Interviewer: The target is an OmpR/PhoB-type domain-containing protein from Pseudomonas.

Target sequence: MDTALSTRPEHWVFDFTARELRTTHICIHLTSTESLLIKTLMHSHSRICSKQQLILGIDKDIHRYSGLEMCLSRLQLKFKDAFGERLFRSVRNCGYCLVQDLQTPLPNGKALGRLHRHQGAGSSPVSQV

Starting minibinder: GMSFLEEMIEELKDMTEEEILRYLQEYYDYDLARALVDEMRRRGAHGSEGIVRFFREFLNEDD

Co-folded model of the target and the binder:
Amino acid sequence: MDTALSTRPEHWVFDFTARELRTTHICIHLTSTESLLIKTLMHSHSRICSKQQLILGIDKDIHRYSGLEMCLSRLQLKFKDAFGERLFRSVRNCGYCLVQDLQTPLPNGKALGRLHRHQGAGSSPVSQV
Amino acid sequence: GMSFLEEMIEELKDMTEEEILRYLQEYYDYDLARALVDEMRRRGAHGSEGIVRFFREFLNEDD
């Protein structure tokens, strides 16, 4: 008998344009600030973003903005509430880094294969919807 | 089953601020936990009703 229906590696799709973070089963919506925080964390060469890099990444003035910790706390809570895991952690004296494997959608919308199911325009038997 | 947020609120609503800070450090770094407790204090979020209201509002804020 086939027992090959094993667990797949857990991964998240981060869709910046849609402001969503999703798996095959759960999708959460993000504020513009939360989306920019994740984008900034994903693009760091060292995988570690300083506080100042994060403030710049959300398009705020590093000398005037004071809301970063609250936004990070809310993002972490939102992720934990939906997925039961941490999204990021601090690195002492350096900043923050992601601790999950996040992927972006493919440019033509093939993330997780949703659009591929139709194999192009007009292949659906119920085309009037 | 209760969501993680609802379970967390159940644990926190009868705790002192100091106990809340220690509890939050399981999910946040010290600096983030401290910032969160300081914000709760700034908003006057005390007692069970205050803590519940704070986290419901906090989770749903833009920015």

Designer: All structures and binding changes here are computed predictions, not experimental observations.

Interviewer: What happens in the first trial, E39D/D63S?

Designer: Predicted affinity falls sharply. In the parent, the binder's Glu39, in helix 3, rests against target Met70, and its terminal Asp63 hydrogen-bonds to target Thr33. The variant cannot be placed reliably on the target. Shorter reach at 39 or lost charge at 63 could be responsible.

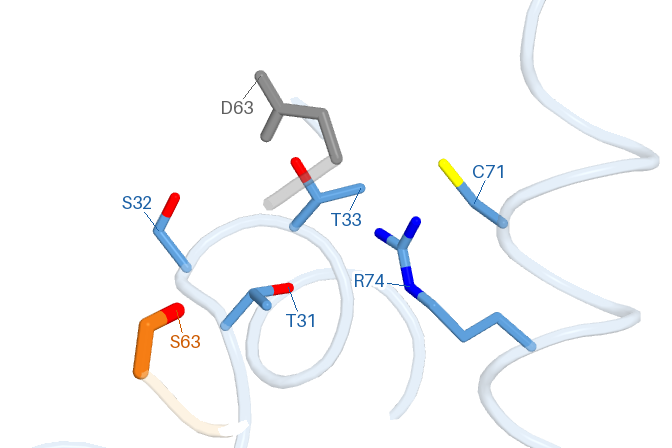
D63S overlaid on the parent's pose near target Thr33 and Arg74, with the old side chain gray, the new one orange and target residues blue. The close-ups each come from a single predicted structure, whose polar contacts are dashed; the text goes by what most predictions agree on, which may be fewer bonds.

Interviewer: And F4M/L5Y, in helix 1?

Designer: The modelled interaction gets much weaker. The binder's Phe4 lies against target Lys80 and Asp81, and Leu5 against Leu77 and Asp81. Met4 loses Lys80, and although Tyr5 keeps its neighbours, neither backbone still hydrogen-bonds to Asp81. Together the substitutions seem to unseat the start of the helix.

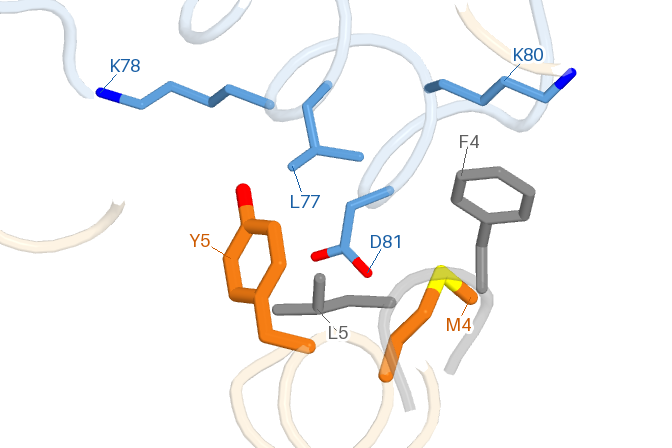
F4M/L5Y beside target Leu77, Lys80 and Asp81.

Interviewer: What does F55A do?

Designer: Predicted binding is greatly reduced, with no dependable docking. The binder's Phe55, in helix 4, has no steady target contact, so contacts don't explain this. Its ring may support the binder's core, where alanine would leave a cavity.

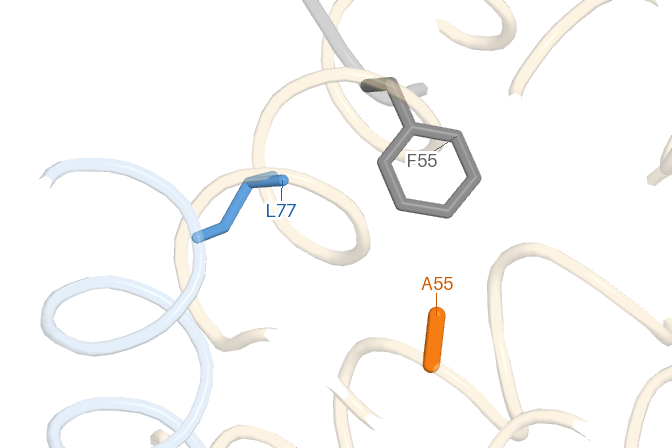
F55A overlaid on the parent's pose near target Leu77.

Interviewer: How about L36V, in helix 3?

Designer: It brings a steep fall in predicted affinity. The binder's Leu36 sits against target Met70, whereas the variant's position is uncertain. Valine is shorter and branches next to the backbone, so it probably reaches the methionine poorly and suits the helix less.

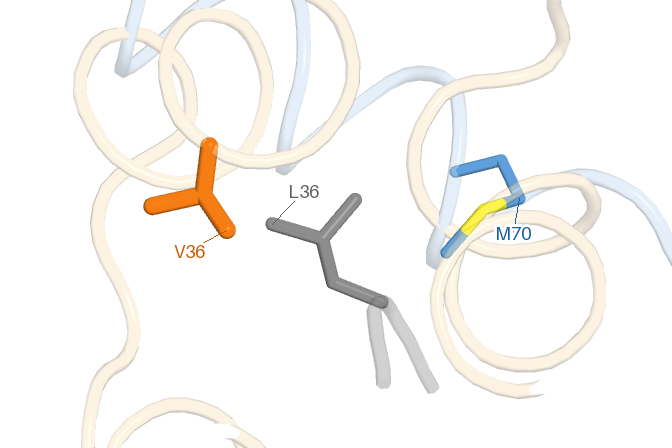
L36V overlaid on the parent's pose beside target Met70.

Interviewer: Next is Y27F, in helix 2.

Designer: Predicted affinity rises, and this becomes the parent. The binder's Tyr27 leans on target Lys80, while Phe27 only grazes Gln76 and Arg86 in this prediction. Those contacts don't explain the gain. Perhaps the site suits an aromatic ring without a hydroxyl that needs water or a hydrogen-bond partner.

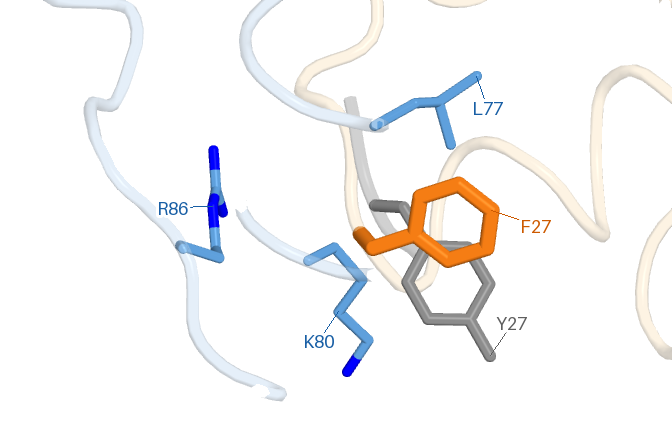
Y27F near target Leu77, Lys80 and Arg86.

Interviewer: What comes of I51T?

Designer: The modelled interaction weakens drastically, leaving no trustworthy arrangement of the complex. Like Phe55, the binder's Ile51 is in helix 4 and makes no lasting target contact. A smaller, polar threonine may disturb the hydrophobic packing that holds the helices together.

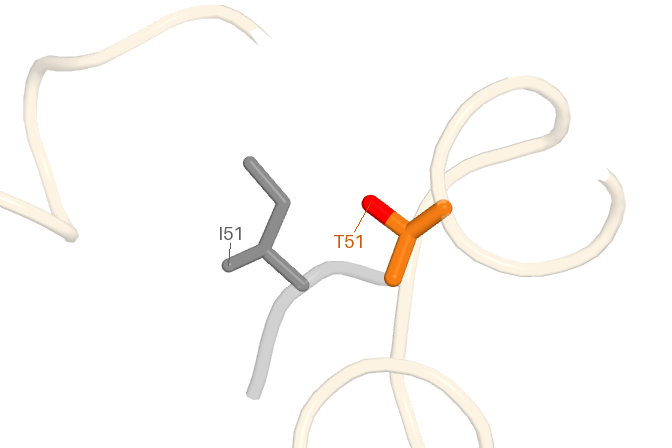
I51T overlaid on the parent's pose, with no target residue close enough to draw.

Interviewer: And L36V together with E61A?

Designer: Predicted binding is reduced. The binder's Val36 only brushes target Met70 and Ser73. In the binder's tail, Ala61 gives up the salt bridge from Glu61 to target Arg74, though it touches that arginine and hydrogen-bonds to it through the backbone. The drop is milder than with L36V alone, but the parent differs too, so I can't credit Ala61.

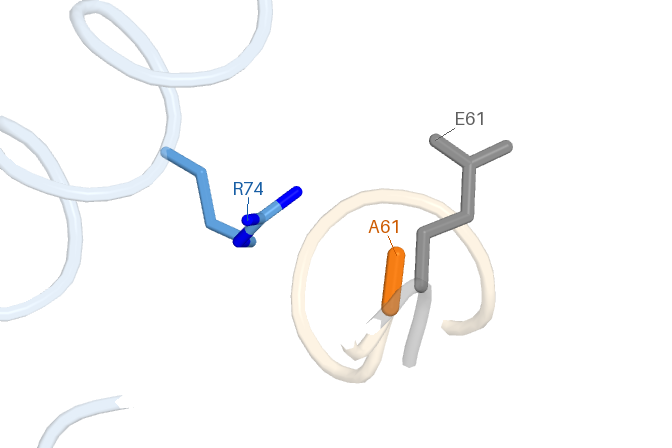
E61A beside target Arg74.

Interviewer: What about D63I?

Designer: Predicted affinity falls a long way, and the binding geometry becomes uncertain. In this parent, the binder's Asp63 makes only glancing contact with target Thr31, Thr33, Cys71 and Arg74, which hardly explains so large a loss. Both variants lacking this aspartate fare badly, so its charge may matter, although the earlier one also carries E39D.

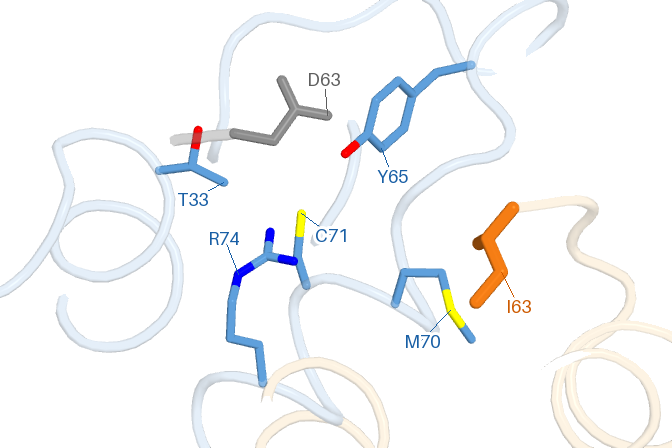
D63I overlaid on the parent's pose near target Thr33, Cys71 and Arg74.

Interviewer: How does F27V fare?

Designer: The modelled interaction is far weaker. The binder's Phe27 lightly touches target Gln76 and Arg86, and with valine no convincing complex emerges. Since tyrosine is workable and phenylalanine better, the position appears to need a ring's size or shape beyond mere hydrophobicity.

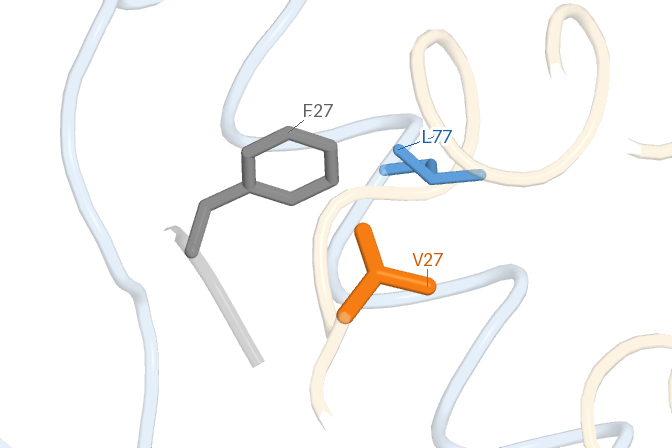
F27V overlaid on the parent's pose near target Leu77.

Interviewer: What happens with Y28L/E61A?

Designer: Predicted binding is improved, and both substitutions enter the parent. The binder's Tyr28, in the loop after helix 2, contacts target Ser73 and Gln76 and hydrogen-bonds to the Ser73 backbone. Leu28 loses that bond but also reaches target Leu77, a natural hydrophobic partner. Ala61 trades the Arg74 salt bridge for a faint touch, while binder Asp29 gains a salt bridge to target Arg89. Better nonpolar packing is a plausible cause, but neither substitution is tested alone.

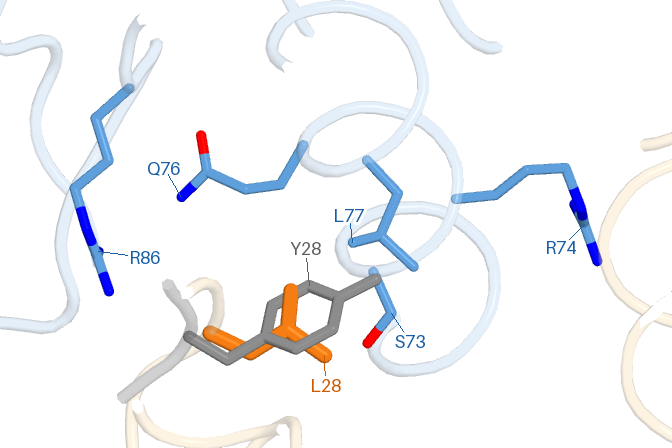
Y28L among target Ser73, Gln76 and Leu77.

Interviewer: And D62W, in the tail?

Designer: Predicted affinity is essentially unchanged, so the parent stays. The binder's Asp62 skims target Arg74, whereas Trp62 settles against Thr31. Meanwhile, binder Asp29 loses its salt bridge to Arg89. The changes may cancel, or this tail position may simply matter little.

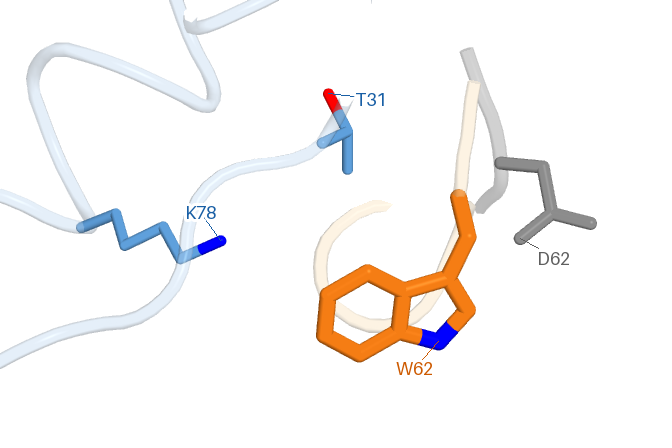
D62W near target Thr31 and Lys78.

Interviewer: What does D29E do, in the loop before helix 3?

Designer: The modelled interaction holds about level, and the substitution isn't kept. The binder's Asp29 forms salt bridges with target Arg86 and Arg89 and hydrogen-bonds to the side chain and backbone of Ser90. Glu29 preserves these bonds except at Arg89, which it merely rests against. Binder Asp31 loses its hydrogen bonds to target Ser90 and Tyr96, while binder Leu32 and Leu36 pick up Ser73. Either acid seems to suit this positively charged patch.

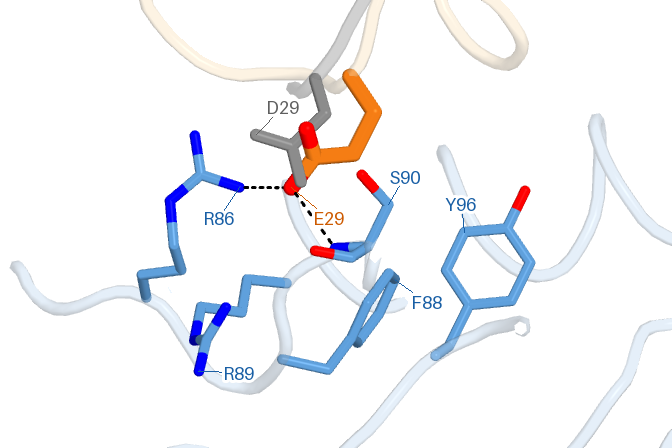
D29E beside target Arg86, Arg89 and Ser90.

Interviewer: How about F58L, in helix 4?

Designer: There is no clear change in predicted binding, and the parent stands. The binder's Phe58 lies across target Met70, Ser73 and Arg74, with a backbone hydrogen bond to Arg74. Leu58 keeps only Met70, but binder Leu36 gains Ser73 and Asp63 hydrogen-bonds to target Ser32. Covering the methionine may be enough when neighbours compensate.

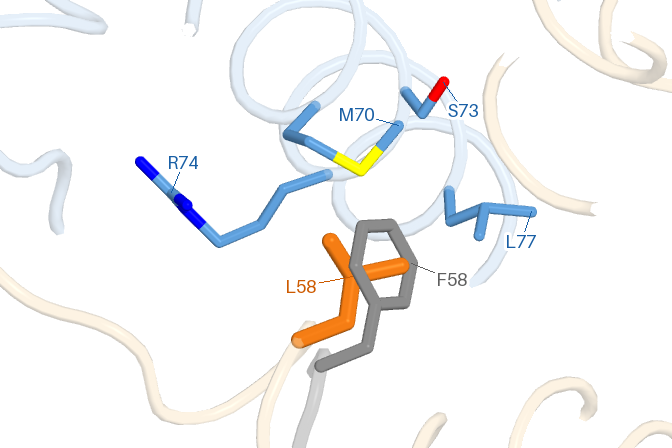
F58L near target Met70, Ser73 and Arg74.

Interviewer: And D29P/D31I?

Designer: Predicted affinity falls heavily, with no reliable placement on the target. The binder gives up the Asp29 carboxylate that pairs with the arginines, along with that of Asp31, in helix 3, which hydrogen-bonds to target Ser90 and Tyr96. Nonpolar side chains cannot replace those bonds, and proline may also distort the loop.

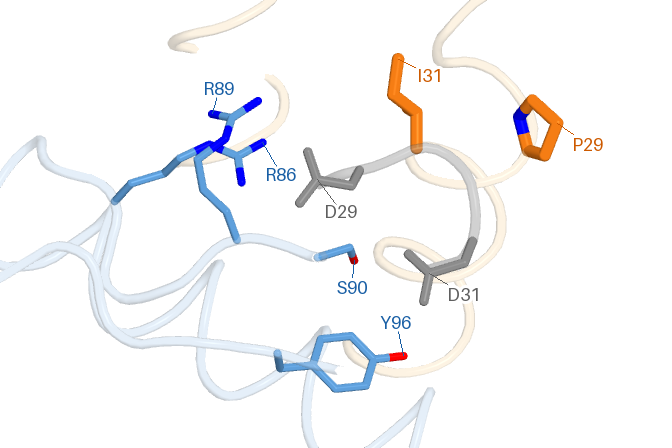
D29P/D31I overlaid on the parent's pose near target Arg86, Arg89, Ser90 and Tyr96.

Interviewer: What comes of L5Y/D29G?

Designer: The modelled interaction gets weaker. The binder's Tyr5 only skims target Leu77 and Lys78, without Leu5's hold on Asp81. Gly29 loses the salt bridges and Ser90 bonds, just brushing Arg86. Hydrogen bonds also vanish from binder Phe4 to Asp81, Phe27 to Arg86 and Asp31 to Tyr96. Binder Gln25 gains a backbone bond to Arg86 and Phe58 reaches Leu77, but apparently these don't make up for it.

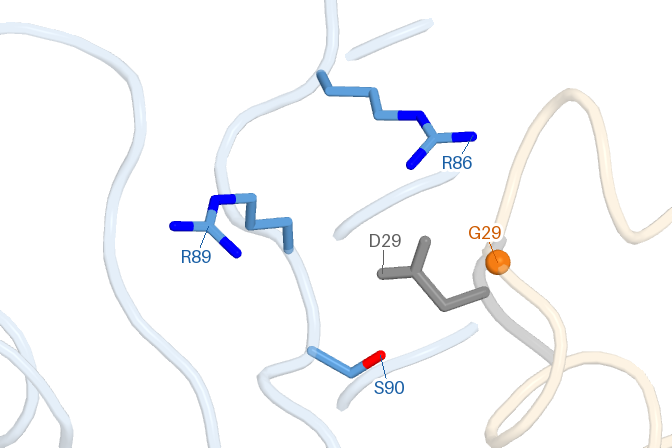
D29G near target Arg86, Arg89 and Ser90.

Interviewer: And L28W/D31L?

Designer: Predicted binding is strongly reduced. The binder's Trp28 adds hydrogen bonds to target Ser73 and keeps Leu77, but loses Gln76. Leu31 abandons Ser90 and Tyr96 and hardly reaches target Glu69. Binder Phe58 gains Leu77, while the links from Phe27 to Arg86 and Asp29 to Arg89 disappear. The bulky tryptophan, the missing aspartate or both may disrupt this polar network.

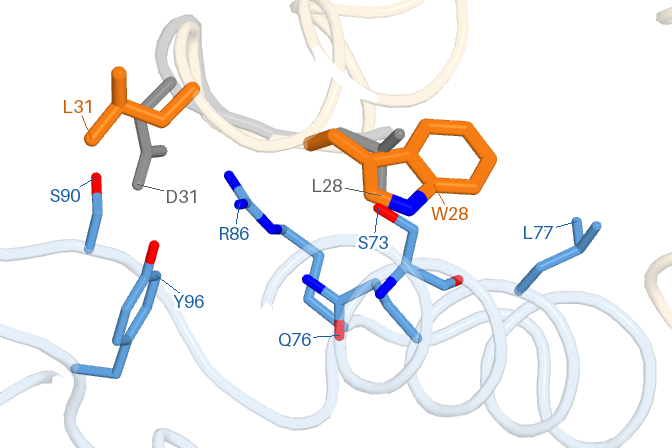
L28W/D31L near target Ser73, Gln76, Leu77, Ser90 and Tyr96.

Interviewer: Which design is best overall?

Designer: The one carrying Y27F/Y28L/E61A. Its predicted affinity is far above the start's, and its interface is modelled with confidence.

Final sequence: GMSFLEEMIEELKDMTEEEILRYLQEFLDYDLARALVDEMRRRGAHGSEGIVRFFREFLNADD

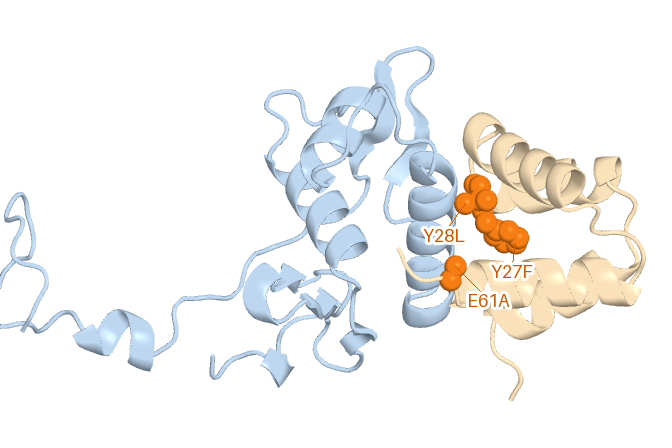
The final complex, with the target pale blue, the binder pale orange and side chains that differ from the start as orange spheres.

Interviewer: So what does this target want from a binder?

Designer: The predictions favor hydrophobic cover for the target helix running from Glu69 to Asp81. Binder Phe4, Leu5, Met8, Leu28 and Leu59 gather around target Leu77, with the backbone at 4 and 5 bonded to Asp81. Binder Leu36, Glu39 and Phe58 cover Met70, though leucine also serves at 58, and Leu32 spans target Leu72, Phe88 and Tyr96. Position 27 does best with phenylalanine, which in the final model meets Lys80 and bonds through its backbone to Arg86.

Beside that surface, they favor acids: aspartate or glutamate at binder position 29 for target Arg86, Arg89 and Ser90, and aspartate at 31 for Ser90 and Tyr96. In the tail, the salt bridge from position 61 appears dispensable and 62 tolerates bulk, but Asp63 is best kept.

They argue against valine at 27 or 36 and against shrinking the binder's Ile51 or Phe55. Tyrosine at 5, tryptophan at 28 and losing the acids at 29 or 31 also look unfavorable, although that evidence comes only from paired substitutions.